Designing a minibinder against a bacterial nucleotidyl transferase domain

How do you grip a surface that is oily in some places and charged in others? Nonpolar side chains gain from being covered, while charged ones give up water reluctantly and need a partner in return. Our target, a bacterial polymerase nucleotidyl transferase domain-containing protein, presents both kinds side by side. All the structures and binding effects here are model predictions, so please don't take them as experimental findings.

Here is the target: MAQEAGTTPTLAVVLGRLRAHAGELRARGIASLSVFGSVARGDARPGSDVDLLADLDPAAHLSLVGLSSLRAELSDLLGAPADLVERGALRPGVREAAEREAVRAW

And here is our starting minibinder, 82 residues long: SYKRFRLLRRKFEEVYIEFLKETPYSESEISKLFKLYQKYFLDSGDVSAEDFLKEYGGKYSEEEKEALREFVKRFEKVLEKL

Predicted starting complex, target first:
Amino acid sequence: MAQEAGTTPTLAVVLGRLRAHAGELRARGIASLSVFGSVARGDARPGSDVDLLADLDPAAHLSLVGLSSLRAELSDLLGAPADLVERGALRPGVREAAEREAVRAW
Amino acid sequence: SYKRFRLLRRKFEEVYIEFLKETPYSESEISKLFKLYQKYFLDSGDVSAEDFLKEYGGKYSEEEKEALREFVKRFEKVLEKL
Repeated sequence: MAQEAGTTPTLAVVLGRLRAHAGELRARGIASLSVFGSVARGDARPGSDVDLLADLDPAAHLSLVGLSSLRAELSDLLGAPADLVERGALRPGVREAAEREAVRAW
Repeated sequence: SYKRFRLLRRKFEEVYIEFLKETPYSESEISKLFKLYQKYFLDSGDVSAEDFLKEYGGKYSEEEKEALREFVKRFEKVLEKL
């Protein structure tokens, strides 16, 4: 059994939790969502962030505060610090690297 | 690297949320300018409000620009401690 304190986020657990909440997360304006970074690569450590790459519905009009609230909700849901970034917010080189390792939740 | 991007974006947002709590500025009024500034800073590493406003500030009100200047003073101090 995984230990509560110092639990390492794994790709399978993260994807499972994201997919279980897909309806509400889509309703928040998350049109697509992928996991990248250390969790997707399989080299996450206890306390690692869960890096999430998203396309957001333009109609959601999320402000900086709105994005911060969404990240906090995702962190609670995943039990680990979540970092959600819009695909378009990344420079092309950084975006391409994230996309290469990304694993889609939806 | 993405780790540095994430750290800086998080620090920006922490300071931004505290700024909104401590000042009378409406998020609905300043959000567009501040999102643009955030992208400028994260892309270029240039923290200067003056450099940013010289290039991008022309269509924003003096109140919005002053809000950004006040914010950047706080943000600069946070960056000095990283």

The binder's first helix lays Tyr2 and Phe5 against a hydrophobic patch that includes target Val85 and Leu90. Further along, its Arg6, Arg9 and Arg10 face target Asp49, Asp51 and Asp83, and its Glu13 pairs with target Arg71. The second helix reaches the target from Leu62 to Val65, and also at Arg91. Each trial alters the best design so far, which I'll call the parent sequence.

We begin with F5N, under which predicted binding to the target is worse. The binder's Phe5 rests against target Val85 and Leu90, whereas the small, polar asparagine finds no lasting partner. Binder Tyr2 also comes away from those same residues, which suggests that the two rings support each other on this patch.

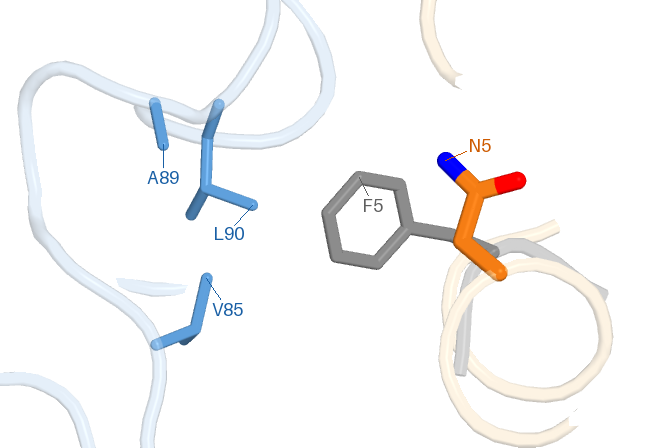
F5N beside target Val85, Ala89 and Leu90, with the old side chain in gray, the new one in orange and the target's residues in blue. Each close-up shows one of several predicted models, with close polar atoms joined by dashes; only those that persist from model to model count as bonds in the text.

The binder bearing F5W and Q38G is predicted to stick less well than the parent sequence. Tryptophan still covers target Val85 and Leu90 and adds Ala89, but binder Tyr2 loses Val85, Leu90 and its hydrogen bond to Asp83. In the second helix, Gln38 only grazes target Leu64, and glycine gives up even that. The larger ring may crowd its neighbor, or glycine may loosen the helix; we can't separate the two.

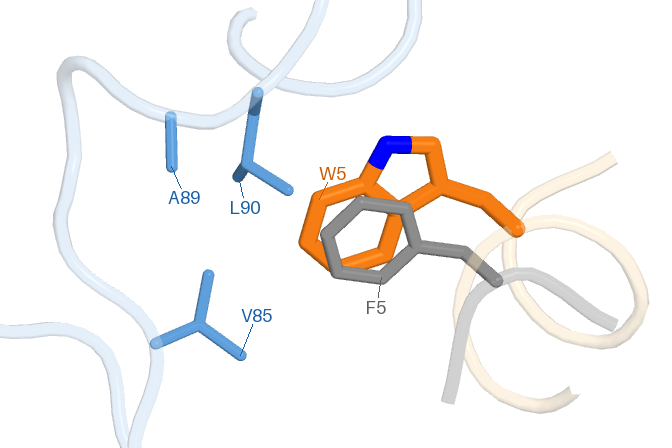
F5W with target Val85, Ala89 and Leu90.

Next is G58D, whose computed affinity is about the same as that of the parent sequence. Position 58 lies in a binder loop, and neither glycine nor aspartate keeps contact with the target, so the new charge presumably just faces water. We stay with the parent sequence.

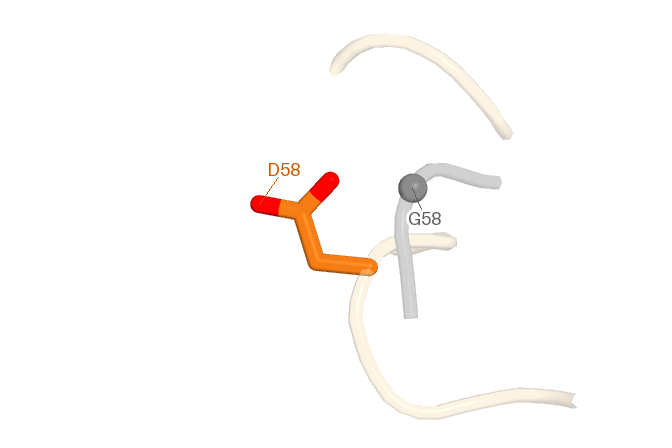
G58D, with no target residue near enough to draw.

Under F34W and L42V, both in the second helix, modelled binding is weaker. Tryptophan only brushes target Leu64, as phenylalanine does. Valine at 42 lightly touches target Ala89 as well as Arg91, which leucine already skims. Binder Ser31 gains a hydrogen bond to the Leu64 backbone, but binder Asp43 no longer leans on Arg91. Perhaps the helix shifts, though these small changes don't identify a cause.

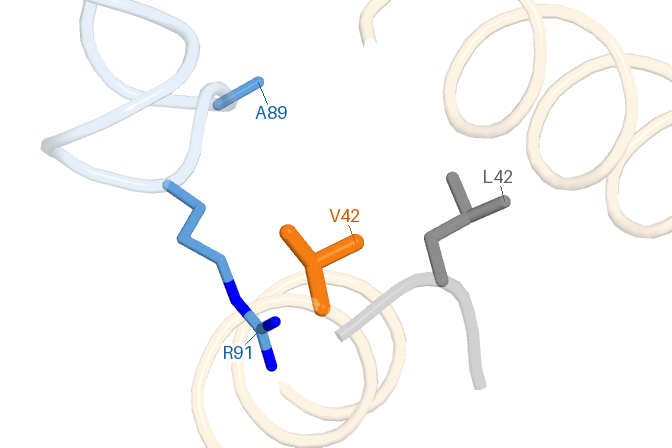
L42V with target Ala89 and Arg91.

With F12M and E13R in the first helix, the binder is predicted to hold on far worse than the parent sequence. Methionine loses Phe12's faint contact with target Leu64. Arginine at 13 lies against target Ser68 and Arg71, replacing a salt bridge to Arg71 with two positive charges close together. Binder Arg9 picks up Val85 and the Leu84 backbone, while Tyr2 leaves Asp51, Val85 and Leu90. Repulsion is a plausible reason, although the methionine may contribute.

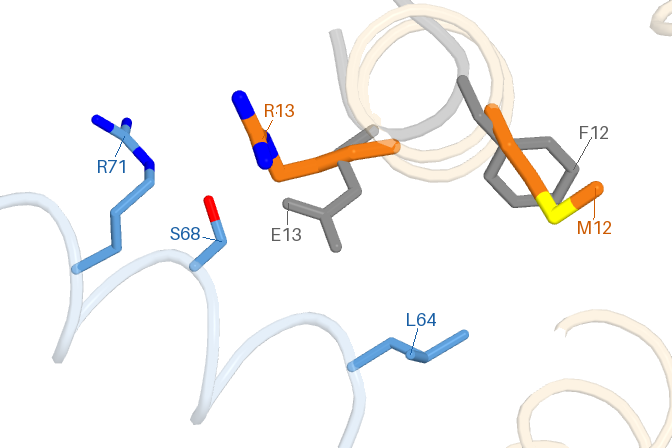
E13R and F12M with target Leu64, Ser68 and Arg71.

Now R9E, whose affinity seems, in the prediction, far lower than that of the parent sequence. Binder Arg9 forms a salt bridge with target Asp83 while lying against the like-charged Arg71. Glutamate pairs with Arg71 instead and abandons Asp83. Binder Tyr2 also loses Asp83 and Val85, though Phe12 settles onto Leu64. I infer that serving the target's acidic cluster matters more here than relieving the repulsion.

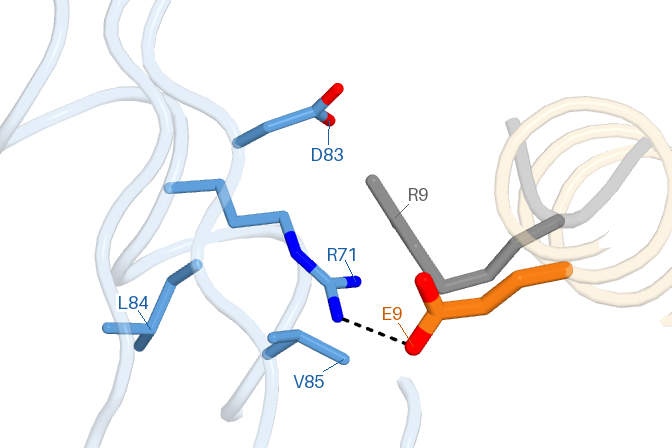
R9E with target Arg71, Asp83, Leu84 and Val85.

Under K35E, predicted binding is essentially unaffected. Lys35, in the binder's second helix, donates a hydrogen bond to the backbone of target Leu62 and lies along Leu64. Glutamate loses the bond but keeps the Leu64 contact, and binder Phe12 now meets Leu64 too. These changes may offset each other, and the substitution isn't kept.

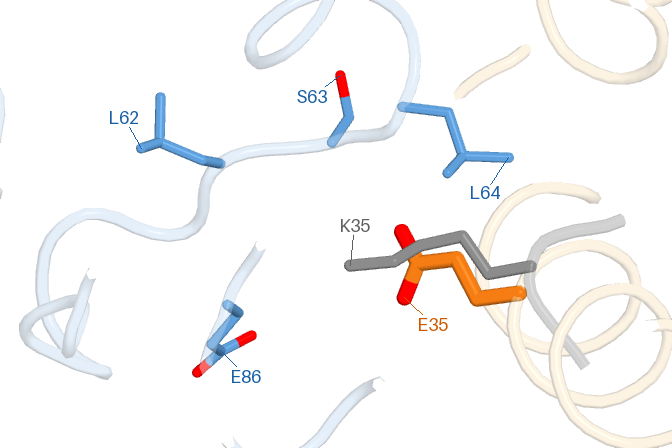
K35E with target Leu62, Ser63, Leu64 and Glu86.

The binder bearing R6Y and E13Q is expected to stick far worse than the parent sequence. Its Arg6 salt bridges to target Asp49 and Asp51, and its Glu13 bridge to Arg71, all depend on charges that are now gone. The model can't place this variant reliably, so we can't read its new contacts. Losing those pairings could explain the drop, but we can't apportion it.

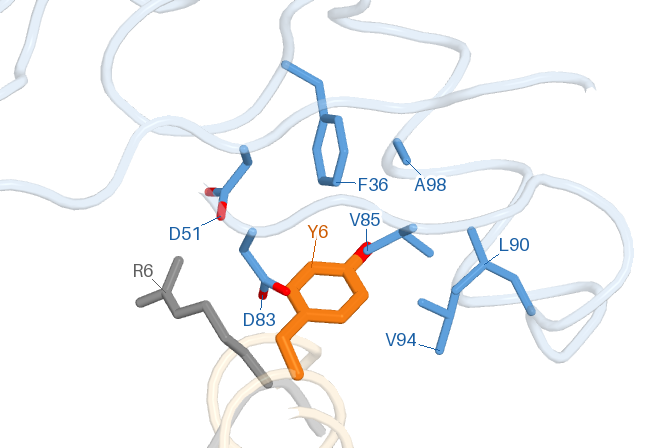
R6Y with target Phe36, Asp51, Asp83, Val85, Leu90, Val94 and Ala98.

For R6K with E13D, computed affinity is higher than that of the parent sequence. Binder Lys6 keeps the salt bridges to target Asp49 and Asp51 and the contact with Asp83, while Asp13 still pairs with Arg71. Each charge keeps its sign on a smaller side chain. The fit may be tidier, but unchanged partners don't explain the gain, and neither substitution can claim it alone. Both go forward in the new parent sequence.

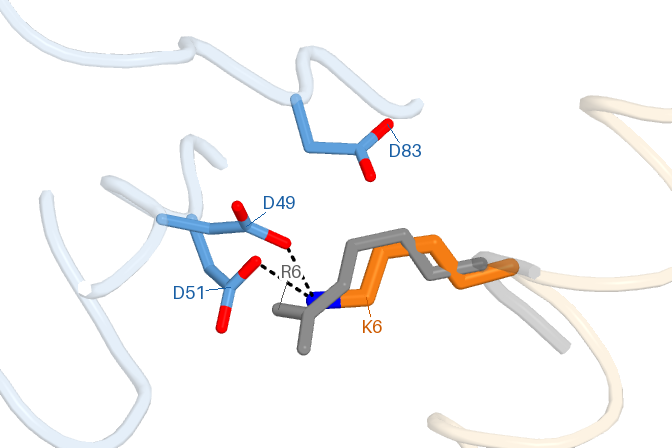
R6K with target Asp49, Asp51 and Asp83.

Under Y2N, binding is predicted to be far worse. In this parent sequence, binder Tyr2 spans target Phe36, Asp51, Val85, Leu90 and Val94, and asparagine holds none of them. Binder Phe5 loses Val85 and Leu90 as well. New contacts from binder Phe12, Glu27 and Lys39, to Leu64, Ser63 and Ala89 respectively, evidently don't compensate. The large ring seems to anchor this end of the helix.

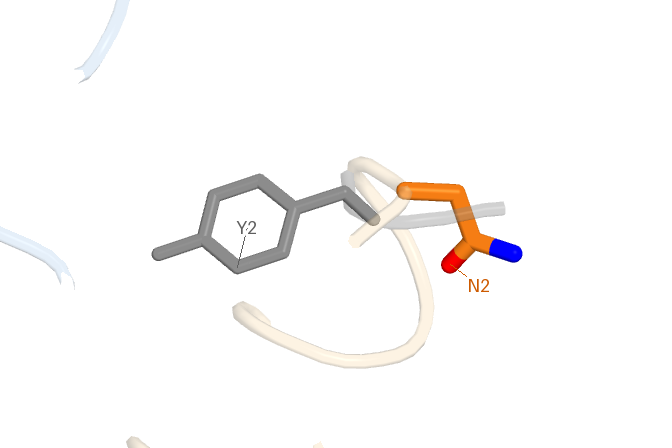
Y2N, with the old binder laid onto the new pose and no target residue near enough to draw.

Carrying F12W and K39T, the binder sticks far worse than the parent sequence, according to the model. Tryptophan turns a glancing touch on target Leu64 into a fuller contact. In the second helix, Lys39 hydrogen-bonds to the backbone of target Gly88, and the shorter threonine makes no lasting contact. Meanwhile, binder Tyr16 gains Val65 and Glu27 bonds to the Leu64 backbone. The lost Gly88 bond or the added bulk could be responsible.

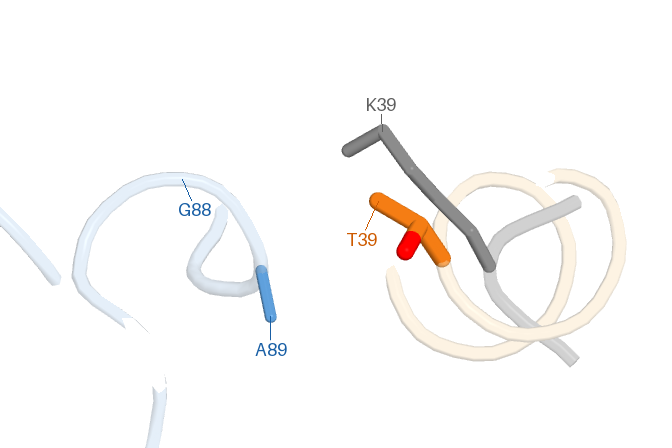
K39T with target Gly88 and Ala89.

The K35L variant's predicted affinity is lower than that of the parent sequence. Leucine keeps the contact with target Leu64 but loses the Leu62 backbone bond, and a salt bridge to Glu86 that binder Lys35 makes in this parent. Yet glutamate was tolerated here in the earlier parent, so those bonds can't simply be indispensable. Perhaps this position prefers a polar tip.

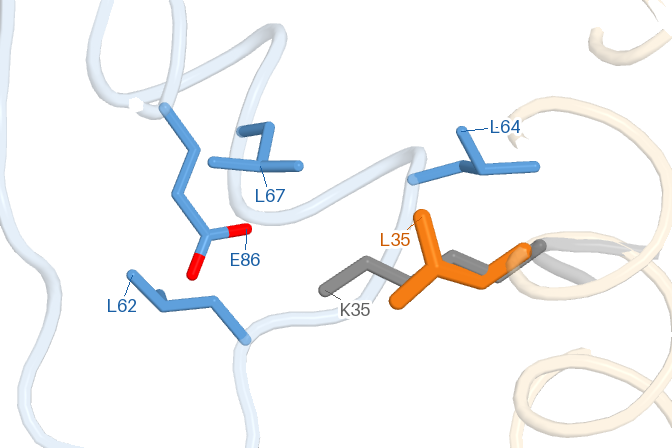
K35L with target Leu62, Leu64, Leu67 and Glu86.

Under K6H and K35M, modelled binding is far weaker. Histidine, usually uncharged, hydrogen-bonds to target Asp51 and touches Asp83 and Val85, but lacks lysine's salt bridges to Asp49 and Asp51. Methionine lies against target Ser63 and Leu64, without the links to Leu62 and Glu86. Binder Phe12 gains Leu64, while Tyr2 slips off Val85 and Leu90. Removing either positive charge could be costly.

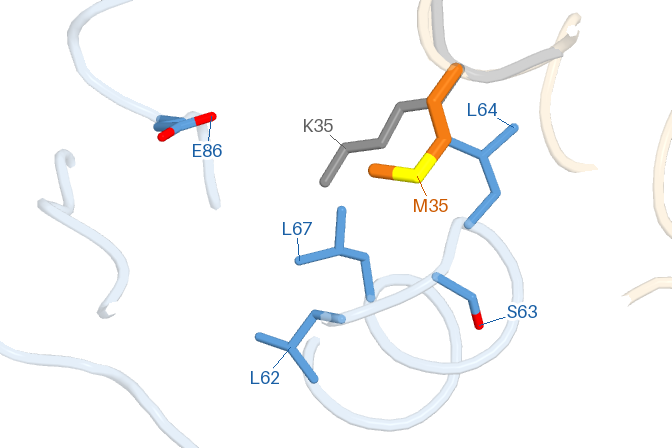
K35M with target Leu62, Ser63, Leu64, Leu67 and Glu86.

The binder bearing F5D and D13E is predicted to attach less well than the parent sequence. Aspartate at 5 trades the ring's contacts with target Val85, Ala89 and Leu90 for a salt bridge to Arg91, while glutamate at 13 keeps the Arg71 pairing. Among other shifts, binder Tyr2 loses Val85 and Lys35 loses Glu86. Given F5N, I suspect the missing ring, but this also undoes one of our retained substitutions.

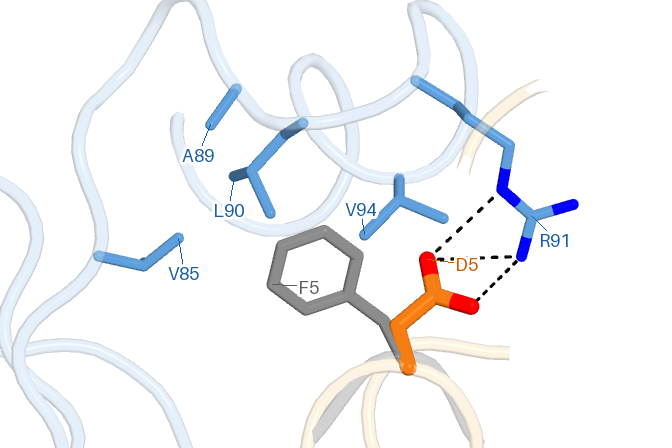
F5D with target Val85, Ala89, Leu90, Arg91 and Val94.

With Y2W, computed affinity looks about level with that of the parent sequence. Tryptophan covers target Phe36, Asp51, Val85 and Leu90, as tyrosine does. It gives up Val94, reaches Asp83 and hydrogen-bonds to Asp51. Set beside Y2N, this suggests that either large aromatic can do the job. We keep tyrosine.

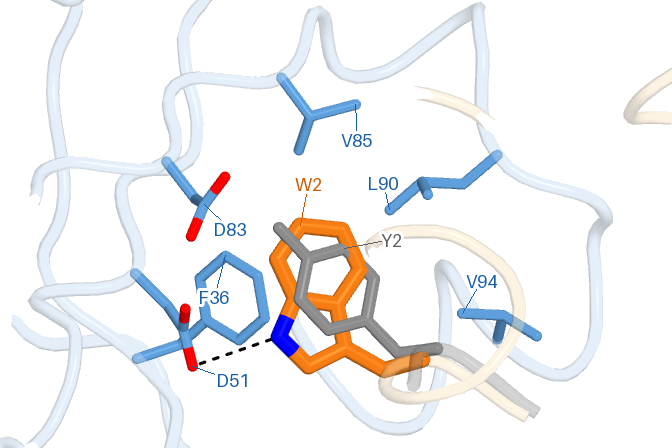
Y2W with target Phe36, Asp51, Asp83, Val85, Leu90 and Val94.

Under E27D, predicted binding to the target is better. In the second helix, aspartate retains glutamate's hydrogen bond to target Ser63 and its contact with Val65. A turn along, binder Ser31 now meets Ser63 and bonds to the Leu64 backbone, although Lys35 loses its Glu86 salt bridge. The shorter side chain may let the helix sit closer. This substitution is kept.

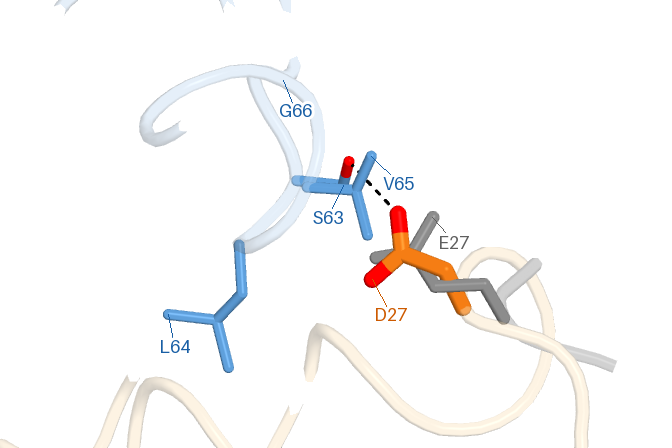
E27D with target Ser63, Leu64, Val65 and Gly66.

That gives us the best design overall, with R6K, E13D and E27D. It is predicted to bind far better than the starting design, and its interface is modelled with confidence.

Its sequence is: SYKRFKLLRRKFDEVYIEFLKETPYSDSEISKLFKLYQKYFLDSGDVSAEDFLKEYGGKYSEEEKEALREFVKRFEKVLEKL

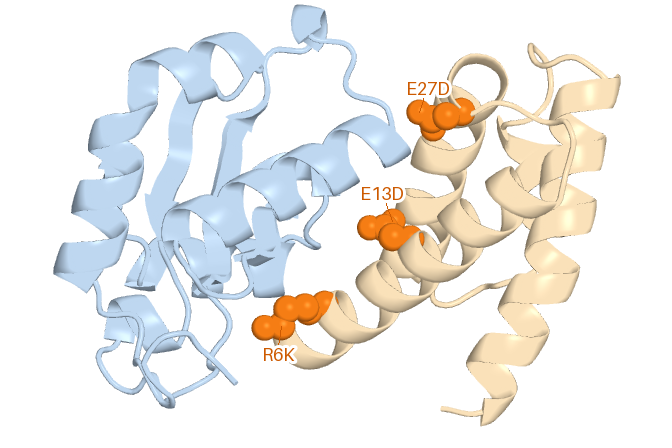
The whole final complex, with the target in pale blue, the binder in pale orange and side chains that differ from the start as orange spheres.

So what does this target want? The predictions favor aromatic rings on its hydrophobic patch: tyrosine or tryptophan at binder position 2, over Phe36, Val85 and Leu90, and phenylalanine at 5. They favor positive charges facing Asp49, Asp51 and Asp83, supplied by binder Lys6, Arg9 and the untested Arg10, and an acid at 13 opposite Arg71. Lys6 and Asp13 earn their place only as a pair.

Around target Leu62 to Val65, the favored design combines a short acid at binder position 27 with hydrogen bonds from Ser31 and Lys35, and with Tyr16 against Leu64. Binder Lys39 and Asp43 complete the interface at Gly88 and Arg91.

The predictions argue against small polar residues at 2 or 5, an acid at 9 and leucine at 35. Less certainly, since these came in pairs, they discourage removing the charges at 6 and 13 or adding bulk at 5, 12 and 34. What they favor here is keeping each side chain's chemistry while fine-tuning its reach.